# Reading a nanobody interface on an AMP-binding protein, one change at a time

The target is an AMP-binding protein from *Mycobacterium montefiorense*; the sequence used here may be one domain of it. Proteins of this family typically use ATP to activate carboxylic acids. The binder is a nanobody, a single antibody domain that meets its target through three loops, CDR1, CDR2 and CDR3.

Every structure and outcome below is computed, not measured: binding effects are judged from predicted models of the complex.

Target sequence: RELDEASNRLAQLLVGRGVGAGQCVALVMPRSIEAITAIVGILKSGAAYVPIAPAVPDTRLEFVLTDAAPVAAITTTGLAERLTGLAGRDLWVIDVEDPAITTQPTT

Starting nanobody: QVQLQESGGGLVQAGGSLRLSCAASGSIADIYAMDWDRQAPGKQRELVATIGQRGRTKYADSVKGRFTISRDNAKNTVYLQMNSLKPEDTAVYYCNAWVMLLFDDPTDYWGQGTQVTVSS

The predicted pose of the binder on its target:
């Protein structure tokens, strides 16, 4: 129940910004329930996800982000600054603790 | 696991061309990108070219304009077309695959290498 509600909130955030079928969203998170919730939320939006391990070197991370061209990246607070530094302004970086996620509809 | 097999190396005169092949087998769906690297005797291994899942390519400056990396997904094979070869291109060429799995540390798989020798 809690997983379903949390993933619905993330999906609504993504859909509200135009994310959907034919697009992909990067997942840059360690193993966690939050990461599983993010995956389910991405899939509910209609997009595919691209998993990128946090341990990947910056040069490889940049290559993957450029090659896959995700419309957004879902990550954690500690990793968000790294992604913003690598991708600049063109990538929507979503911290899973973002209050905007908690205010989205659960349905 | 991923197995990689290189082929197409050999002896060629300067100015000539060779095409290297790297056939992938095993858990190939997990491969995100593939590289060609090379190592000359007494030198460090260096990246030559990379091709990503969506087709982005990257080249070392020393080979730009002369080498082309490409992929045939139906054959699970990556190619390196090497034109205008120079004696400095003499090296063992290795194929490498970046395997990226959900929640696992990244893993690389390597082939055994194929020798390219460019005579003057």
């Amino acid at each position: 129940r809690e997983l379903d509600e949390a993933s619905n909130r993330l999906a609504q955030l993504l859909v509200g910004r135009g994310v959907g079928a034919g697009q992909c969203v990067a997942l840059v998170m360690p193993r966690s329930i939050e990461a599983i919730t993010a995956i389910v939320g991405i899939l509910k939006s209609g997009a595919a996800y691209v998993p990128i391990a946090p341990a990947v070197p910056d040069t490889r991370l940049e290559f993957v982000l450029t090659d896959a061209a995700p419309v957004a990246a879902i990550t954690t607070t500690g990793l968000a600054e790294r992604l913003t530094g690598l991708a600049g302004r063109d990538l929507w970086v979503i911290d899973v603790e973002d209050p905007a996620i908690t205010t989205q509809p659960t349905t | 696991q991923v197995q990689l097999q290189e082929s197409g190396g050999g002896l060629v005169q300067a100015g000539g061309s060779l095409r290297l092949s790297c056939a992938a087998s095993g858990s190939i769906a997990d491969i995100y990108a593939m590289d060609w690297d090379r190592q000359a005797p007494g030198k460090q291994r260096e990246l030559v070219a990379t091709i990503g899942q969506r087709g982005r390519t990257k080249y070392a400056d020393s080979v730009k304009g002369r080498f082309t990396i490409s992929r045939d997904n139906a054959k699970n094979t990556v190619y390196l077309q090497m034109n205008s070869l120079k004696p400095e291109d003499t090296a063992v060429y290795y194929c490498n695959a970046w395997v990226m799995l959900l929640f696992d540390d990244p893993t690389d798989y390597w082939g055994q290498g194929t020798q390219v020798t460019v005579s003057s």

Numbers run sequentially along each chain. The target site mixes greasy and charged surface. Helices supply A35, I36, I39, R60, F63, V64, T66, D67 and A68; strands add L27, Y49, V50 and P51; loops add M29, P30, R31, I52, A53, A55 and V56. In the starting model, CDR2 lies mainly against F63 and D67, while CDR3 covers much of the rest.

Each mutant is compared with the incumbent, the best design so far.

## G52T and R56P

Q: Two CDR2 changes come together. The binder's G52 only grazes the target's F63 and D67, while R56 packs against F63, T66 and D67 and its backbone hydrogen-bonds to D67. What happens with threonine and proline there?

A: The mutant comes out far behind in the prediction, so the starting design remains the incumbent. T52 now packs on F63, but P56 keeps only slight contact and loses its hydrogen bond. R54 gains a salt bridge with D67, which evidently doesn't compensate. Proline has no backbone N–H to offer, a likely part of the problem, though the two changes aren't separated.

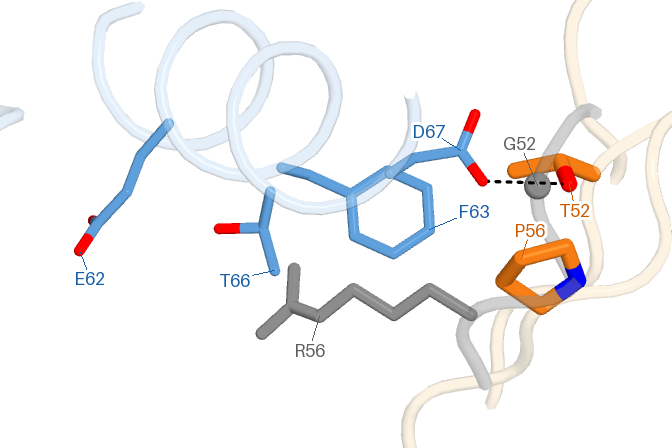
Close-up of G52T and R56P near target residues F63, T66 and D67, with the old side chains gray, the new ones orange and the target's residues blue. Throughout, dashed lines are the polar contacts of just the one model drawn; the description keeps to bonds found in a majority of the models.

## R54G

Q: In CDR2, R54 packs on the target's D67 and forms a backbone hydrogen bond to it. Opposite charges make that look like a sensible pairing. What if the side chain is removed altogether?

A: This mutant comes out ahead in the prediction and becomes the incumbent. G54 keeps the backbone hydrogen bond, and the neighboring R56 gains one to T66. Yet Y32 in CDR1 loses its contacts with D67 and A68, so the contact list gets shorter overall and doesn't explain the gain.

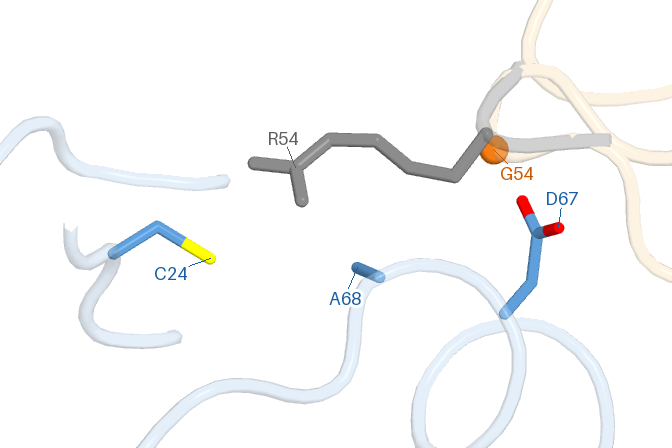
Close-up of R54G near target residues D67 and A68.

## G52T and W98Q

Q: G52 makes only slight contact with F63 and D67. W98, in CDR3, packs on the target's R60, F63 and V64. Can threonine and glutamine take their places?

A: Affinity is expected to fall sharply, and the incumbent stays. The model doesn't place either new residue reliably, so their contacts can't be read. Swapping a broad aromatic ring for a smaller polar side chain beside F63 and V64 is a plausible cause, but G52T may share the blame.

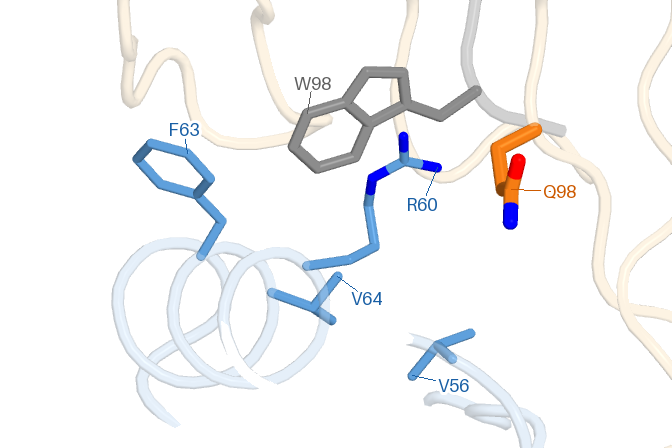
Close-up of W98Q near target residues V56, R60, F63 and V64.

## R56G and M100W

Q: R56 now has a salt bridge with the target's E62, packs on F63, T66 and D67, and hydrogen-bonds to T66 and, through its backbone, to D67. In CDR3, M100 packs on I52, A53 and V56. What follows from trimming the first to glycine and enlarging the second to tryptophan?

A: The pair is expected to enhance affinity, and this mutant is the new incumbent. G56 retains only the backbone hydrogen bond to D67. W100 covers I52, A53, V56 and V64, and its side chain hydrogen-bonds to the backbone of P51. Tryptophan's large, mostly apolar surface probably suits this greasy patch, but the model doesn't show how much each change contributes.

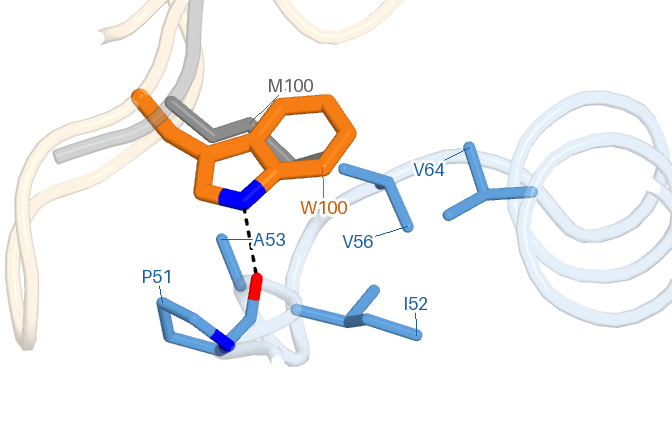
Close-up of M100W near target residues P51, I52, A53, V56 and V64.

## N96S and L102Y

Q: Both changes fall in CDR3. N96 makes slight contact with R60, and L102 packs on I39. Would serine and tyrosine do as well?

A: The mutant comes out behind in the prediction, and the incumbent is kept. S96 has no steady contact with the target. Y102 gives up I39 for a light touch on R31, and nearby F103 loses its packing on P30. Leucine's purely apolar side chain may simply be the better match for I39, with the caveat that N96S came along too.

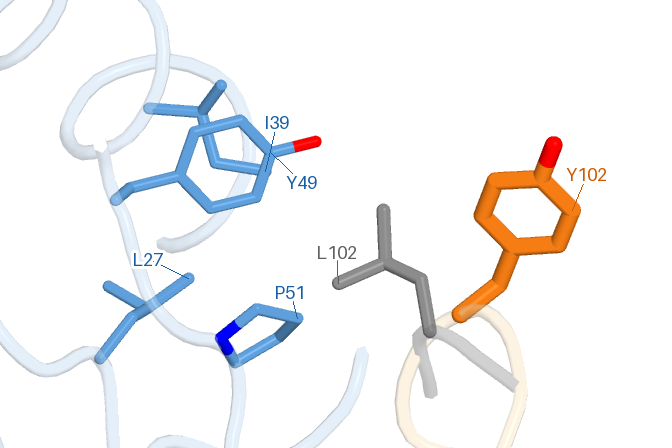
Close-up of L102Y near target residues L27, I39, Y49 and P51.

## G56R and D108G

Q: G56 offers a backbone hydrogen bond to D67, and D108 in CDR3 forms a salt bridge with the target's R60. What if arginine returns to 56 while 108 loses its side chain?

A: A large drop in affinity is predicted, so the incumbent holds. R56 recovers its packing on F63, T66 and D67, but G108 has no steady contact. W100 also loses its hydrogen bond to P51 and its packing on A53, and P106 lets go of A55. Leaving R60's charge without its partner is a reasonable suspect; the pairing prevents a firmer verdict.

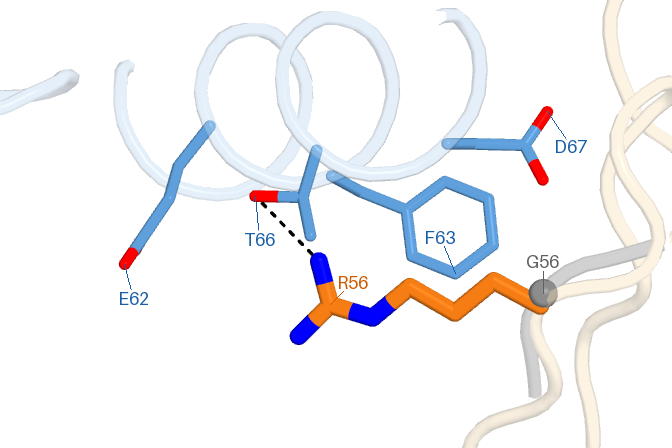
Close-up of G56R near target residues E62, F63, T66 and D67.

## Q53L and W100L

Q: Q53 reaches D67 through a backbone hydrogen bond. W100 packs on I52, A53, V56 and V64 and hydrogen-bonds to the backbone of P51. Is leucine enough at both positions?

A: In the prediction this mutant falls far behind, and the incumbent stays. L53 keeps the backbone bond, whereas L100 packs only on V64. Y32 picks up contacts with V64 and D67, without rescuing the design. The lost tryptophan contacts are the likelier cause, since leucine is smaller and can't form a side-chain hydrogen bond.

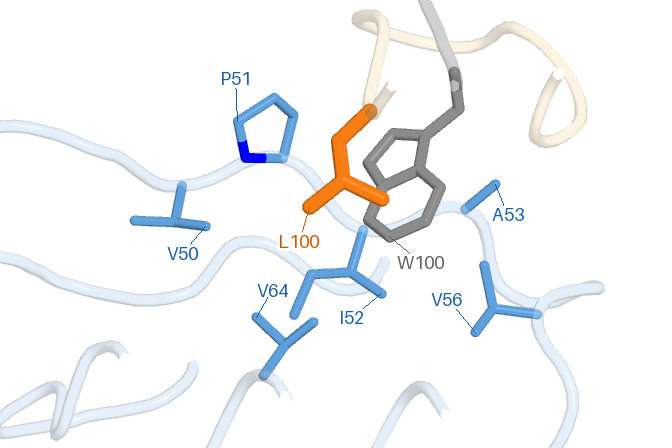
Close-up of W100L near target residues V50, P51, I52, A53, V56 and V64.

## Y32K and D105S

Q: Here the residues barely meet the target: Y32, in CDR1, brushes V50 and P51, and D105, in CDR3, brushes A55. Do lysine and serine matter at such light contacts?

A: They do, according to the model: the mutant is expected to reduce affinity, and the incumbent is unchanged. K32 just grazes P51, and S105 has no steady contact. Such small differences don't explain the result, nor do they show which change is responsible.

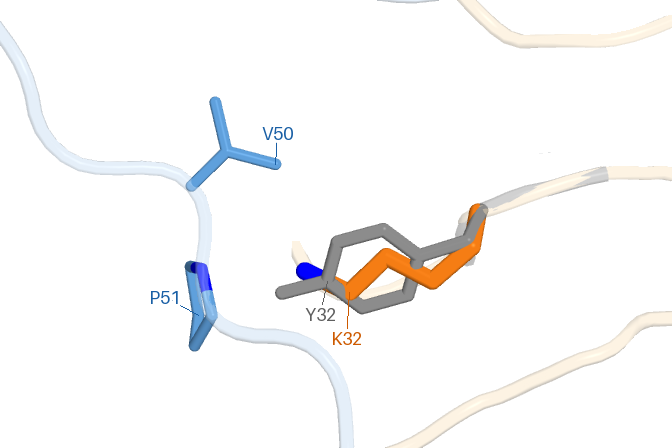
Close-up of Y32K near target residues V50 and P51.

## F103I

Q: F103 in CDR3 packs on the target's P30, R31, A35 and I36. Isoleucine is also greasy, but smaller and not aromatic. Is greasiness enough?

A: Not in this model. The mutant comes out far behind, and the incumbent remains. I103 packs only on R31, and neighboring L102 loses I39. As the change stands alone, the effect belongs to position 103, where the smaller side chain probably covers too little surface.

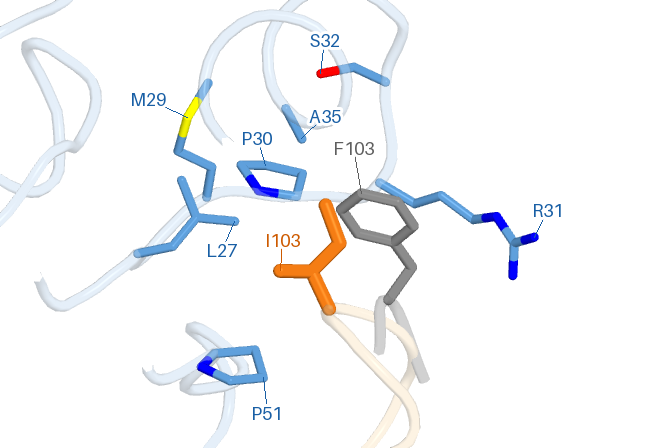
Close-up of F103I near target residues P30, R31 and A35.

## G54W and G56L

Q: G54 and G56 each give a backbone hydrogen bond to D67 and nothing more. What if both gain apolar side chains, tryptophan at 54 and leucine at 56?

A: The prediction puts this mutant ahead, making it the incumbent. Both backbone bonds survive. W54 now packs on V50, D67 and A68, while L56 packs on F63, T66 and D67. Extra apolar contact is the likely source of the gain, shared between two changes that weren't tried separately.

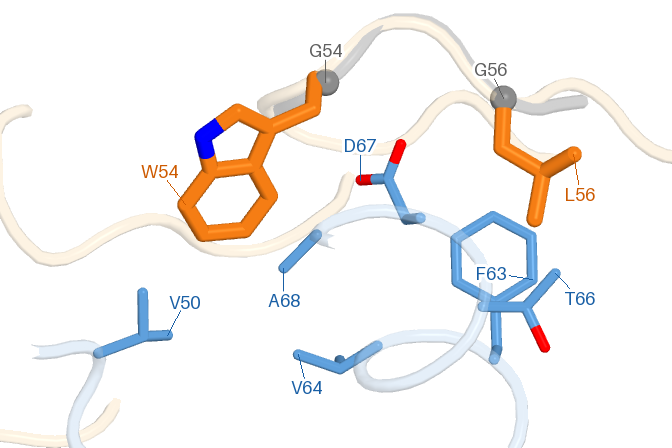
Close-up of G54W and G56L near target residues V50, F63, T66, D67 and A68.

## W54R and W100M

Q: W54 packs on V50, D67 and A68 and has its backbone bond to D67. W100 packs on I52, A53, V56 and V64 and hydrogen-bonds to P51's backbone. What if both revert to the starting residues?

A: The double reversal is expected to reduce affinity sharply, so the incumbent stands. R54 still packs on D67 and bonds to A68's backbone, but it loses V50. M100 keeps only I52 and V64. Y32 gains contacts with V64 and D67, while W98 loses V64. Less aromatic surface on the apolar patch fits the drop, though the two positions can't be told apart.

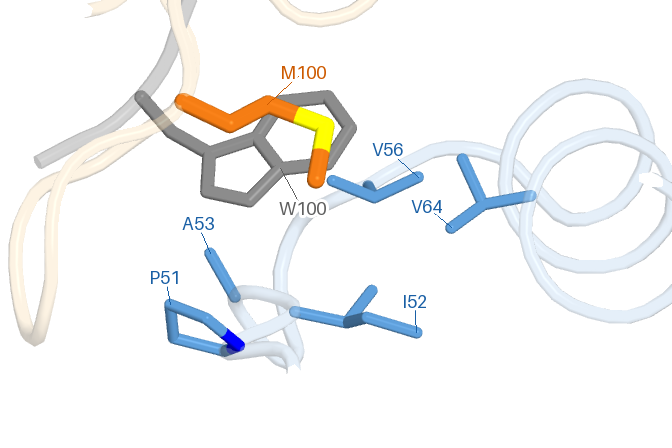
Close-up of W100M near target residues P51, I52, A53, V56 and V64.

## F103L and D108F

Q: F103 packs on P30, R31, A35 and I36, and D108 has its salt bridge with R60. Can leucine and phenylalanine stand in?

A: This mutant lands far behind in the prediction, leaving the incumbent in place. L103 packs on R31, I36 and I39, but misses P30 and A35. F108 packs on R60 without a charge to pair with it. The binder's D35 and D104 gain salt bridges with R60 and R31, yet W98 loses F63 and W100 loses V64 and its bond to P51. Losing the D108 charge may contribute; the share of each change is unknown.

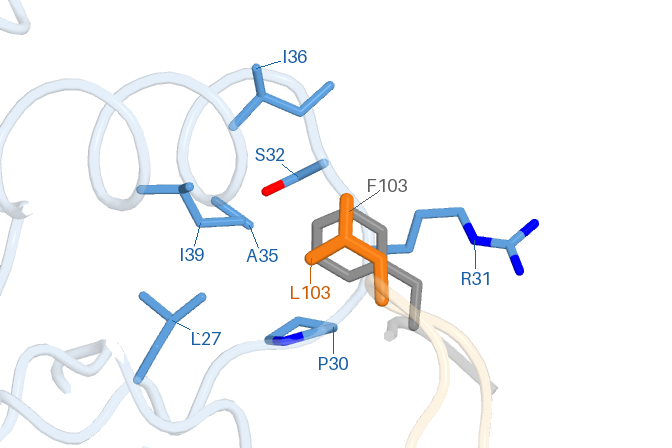
Close-up of F103L near target residues P30, R31, A35, I36 and I39.

## W98E

Q: W98 packs on R60, F63 and V64. Glutamate could pair its negative charge with R60. Is that a good trade?

A: A steep loss of affinity is predicted, and the incumbent stays. The salt bridge with R60 does form, but E98 no longer packs on F63 or V64. Y32 gains V64, and P106 loses A55. With just one change made, the inference is fairly direct: apolar contact seems worth more here than another charge pair.

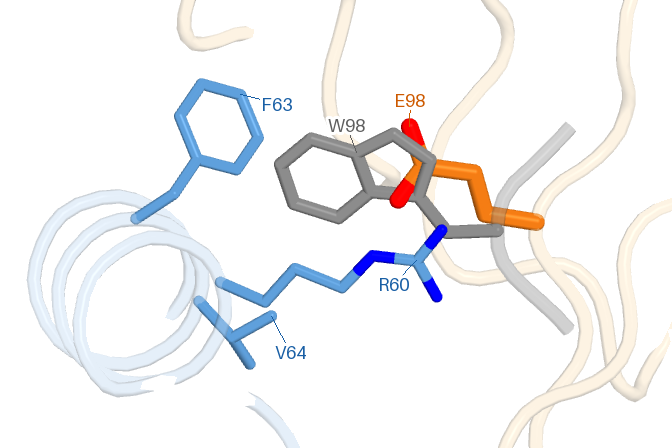
Close-up of W98E near target residues R60, F63 and V64.

## T50V

Q: T50, in CDR2, packs on the target's F63. Valine is similar in size but lacks the hydroxyl. Does that polar group matter?

A: Apparently not: the mutant is level with the incumbent, which is retained. V50 packs on F63 just as T50 did, so the hydroxyl seems to add little.

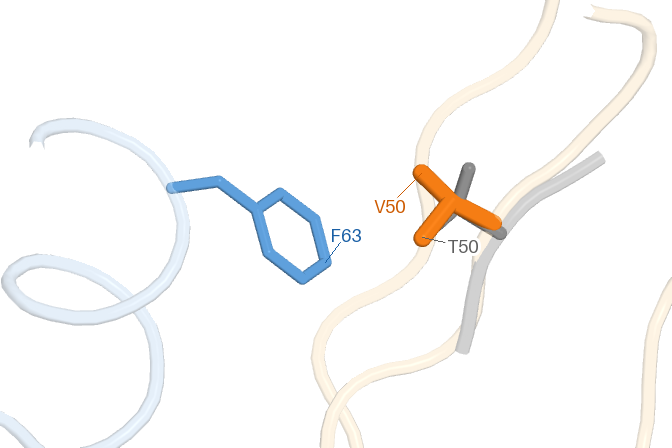
Close-up of T50V near target residue F63.

## Q53K and W54F

Q: Q53 contributes its backbone hydrogen bond to D67, and W54 adds the same kind of bond plus packing on V50, D67 and A68. What do lysine and phenylalanine do there?

A: Predicted affinity is essentially unchanged, and the incumbent is kept. Every one of those contacts persists. Phenylalanine, also aromatic, appears to serve in tryptophan's place, and the side chain at 53 seems to have some freedom, unless two small effects cancel.

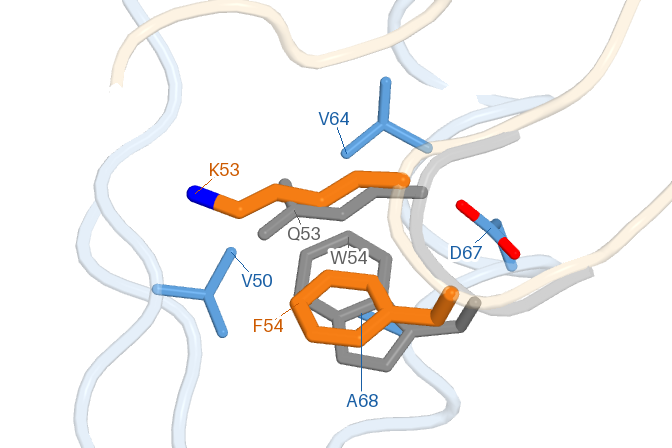
Close-up of Q53K and W54F near target residues V50, V64, D67 and A68.

## L56Y

Q: L56 packs on F63, T66 and D67 and keeps its backbone bond to D67. Can a larger aromatic residue with a hydroxyl fit the role?

A: It matches the incumbent in the prediction, without displacing it. Y56 makes the same contacts, so the extra ring and hydroxyl bring no visible advantage or penalty.

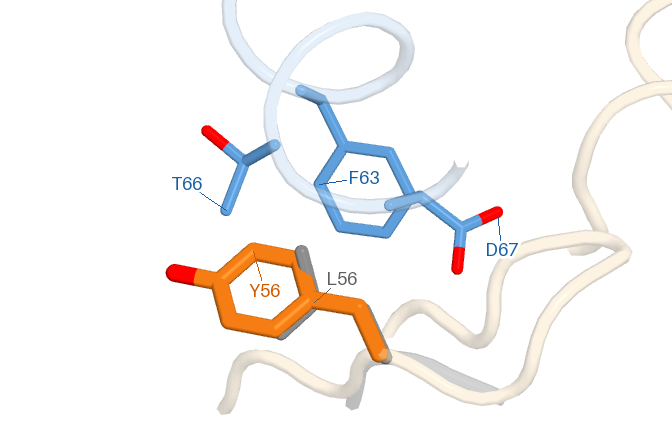
Close-up of L56Y near target residues F63, T66 and D67.

## T50F

Q: T50 packs on F63. Phenylalanine would put a second aromatic ring beside it. Does more greasy bulk help?

A: The mutant is expected to bind much more weakly, and the incumbent stays. F50 still packs on F63, but L56 loses that contact, W98 loses V64 and W100 loses its bond to P51. Y32 gains P51, and D104 gains a salt bridge with R31. The added bulk probably disturbs its neighbors.

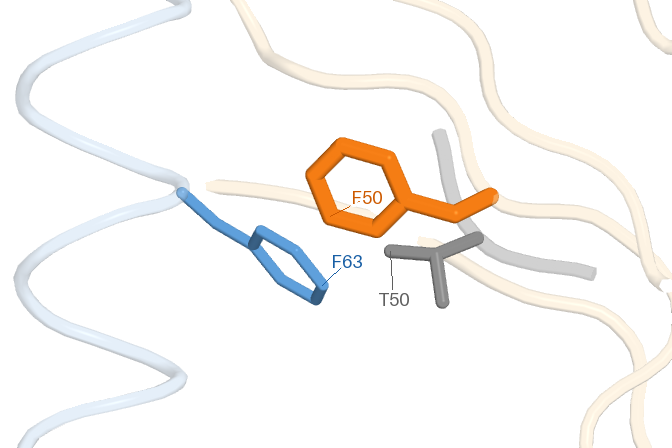
Close-up of T50F near target residue F63.

## Y32D and F103W

Q: Y32 lightly touches V50, P51 and D67, and F103 packs on P30, R31, A35 and I36. What if the first becomes acidic and the second a larger aromatic?

A: Far behind is where the prediction places this mutant; the incumbent holds. W103 keeps all of F103's contacts and adds I39, though L102 loses that residue. D32 only grazes D67. Two negative charges near each other may be unfavorable, but the larger ring could also be at fault.

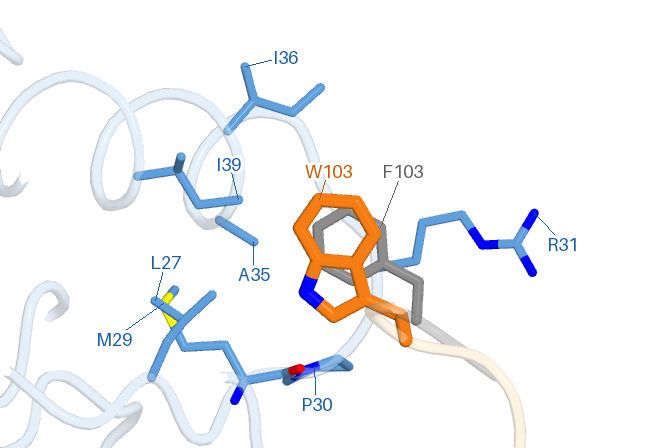
Close-up of F103W near target residues P30, R31, A35, I36 and I39.

## W54G and W100L

Q: W54 packs on V50, D67 and A68, and W100 on I52, A53, V56 and V64, with a hydrogen bond to P51's backbone. How does the interface fare with glycine and leucine instead?

A: The computed affinity drops heavily, and the incumbent survives. G54 keeps only its backbone bond to D67, and L100 packs only on V64. P106 loses A55, while Y32 gains V64 and D67. The loss of two large aromatic surfaces is the likely reason, with no way to divide it between them.

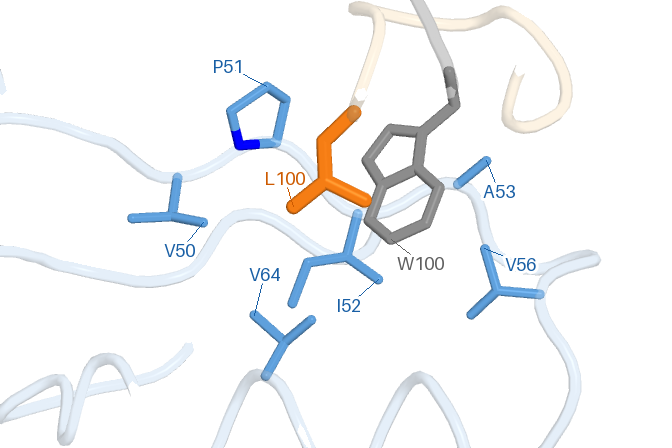
Close-up of W100L near target residues V50, P51, I52, A53, V56 and V64.

## The design that stands

The overall best is the mutant that arrived with G54W and G56L. It differs from the starting nanobody by R54W, R56L and M100W, and is predicted to bind far better. Whether it binds in reality is unknown.

Final nanobody: QVQLQESGGGLVQAGGSLRLSCAASGSIADIYAMDWDRQAPGKQRELVATIGQWGLTKYADSVKGRFTISRDNAKNTVYLQMNSLKPEDTAVYYCNAWVWLLFDDPTDYWGQGTQVTVSS

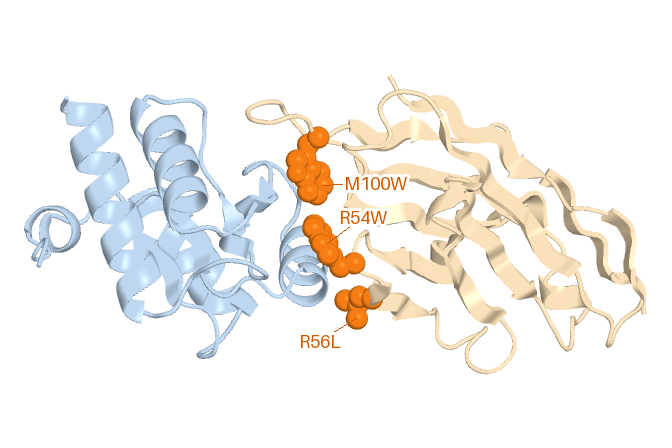
The whole final complex, with the target pale blue, the binder pale orange and the side chains that differ from the start shown as orange spheres.

## What this target wants from a binder

The predictions favor a CDR3 built on large aromatic side chains. W98 should stay to cover F63 and V64: glutamate fails there alone, even with a salt bridge to R60. F103 suits the patch around P30, R31, A35 and I36; isoleucine alone is much worse, and leucine and tryptophan fail in company with other changes. Tryptophan looks best at 100, where leucine and methionine do poorly, though always alongside a second change.

In CDR2, the predictions favor keeping the backbone hydrogen bonds to D67 and adding apolar side chains around them. Tryptophan or phenylalanine serves at 54, and leucine or tyrosine at 56. Arginine is not needed at 54 despite D67's charge, since glycine alone improves on it. Proline at 56 is best avoided, with some doubt because G52T came with it. Position 50 wants something small, threonine or valine, not phenylalanine.

Other advice is more tentative. Keeping D108 opposite R60, L102 against I39, and G52 and Y32 as they are is the safer choice, because each was changed only in losing pairs. The broader lesson is that a new contact, even a salt bridge, is a poor bargain here if it costs the apolar packing around it.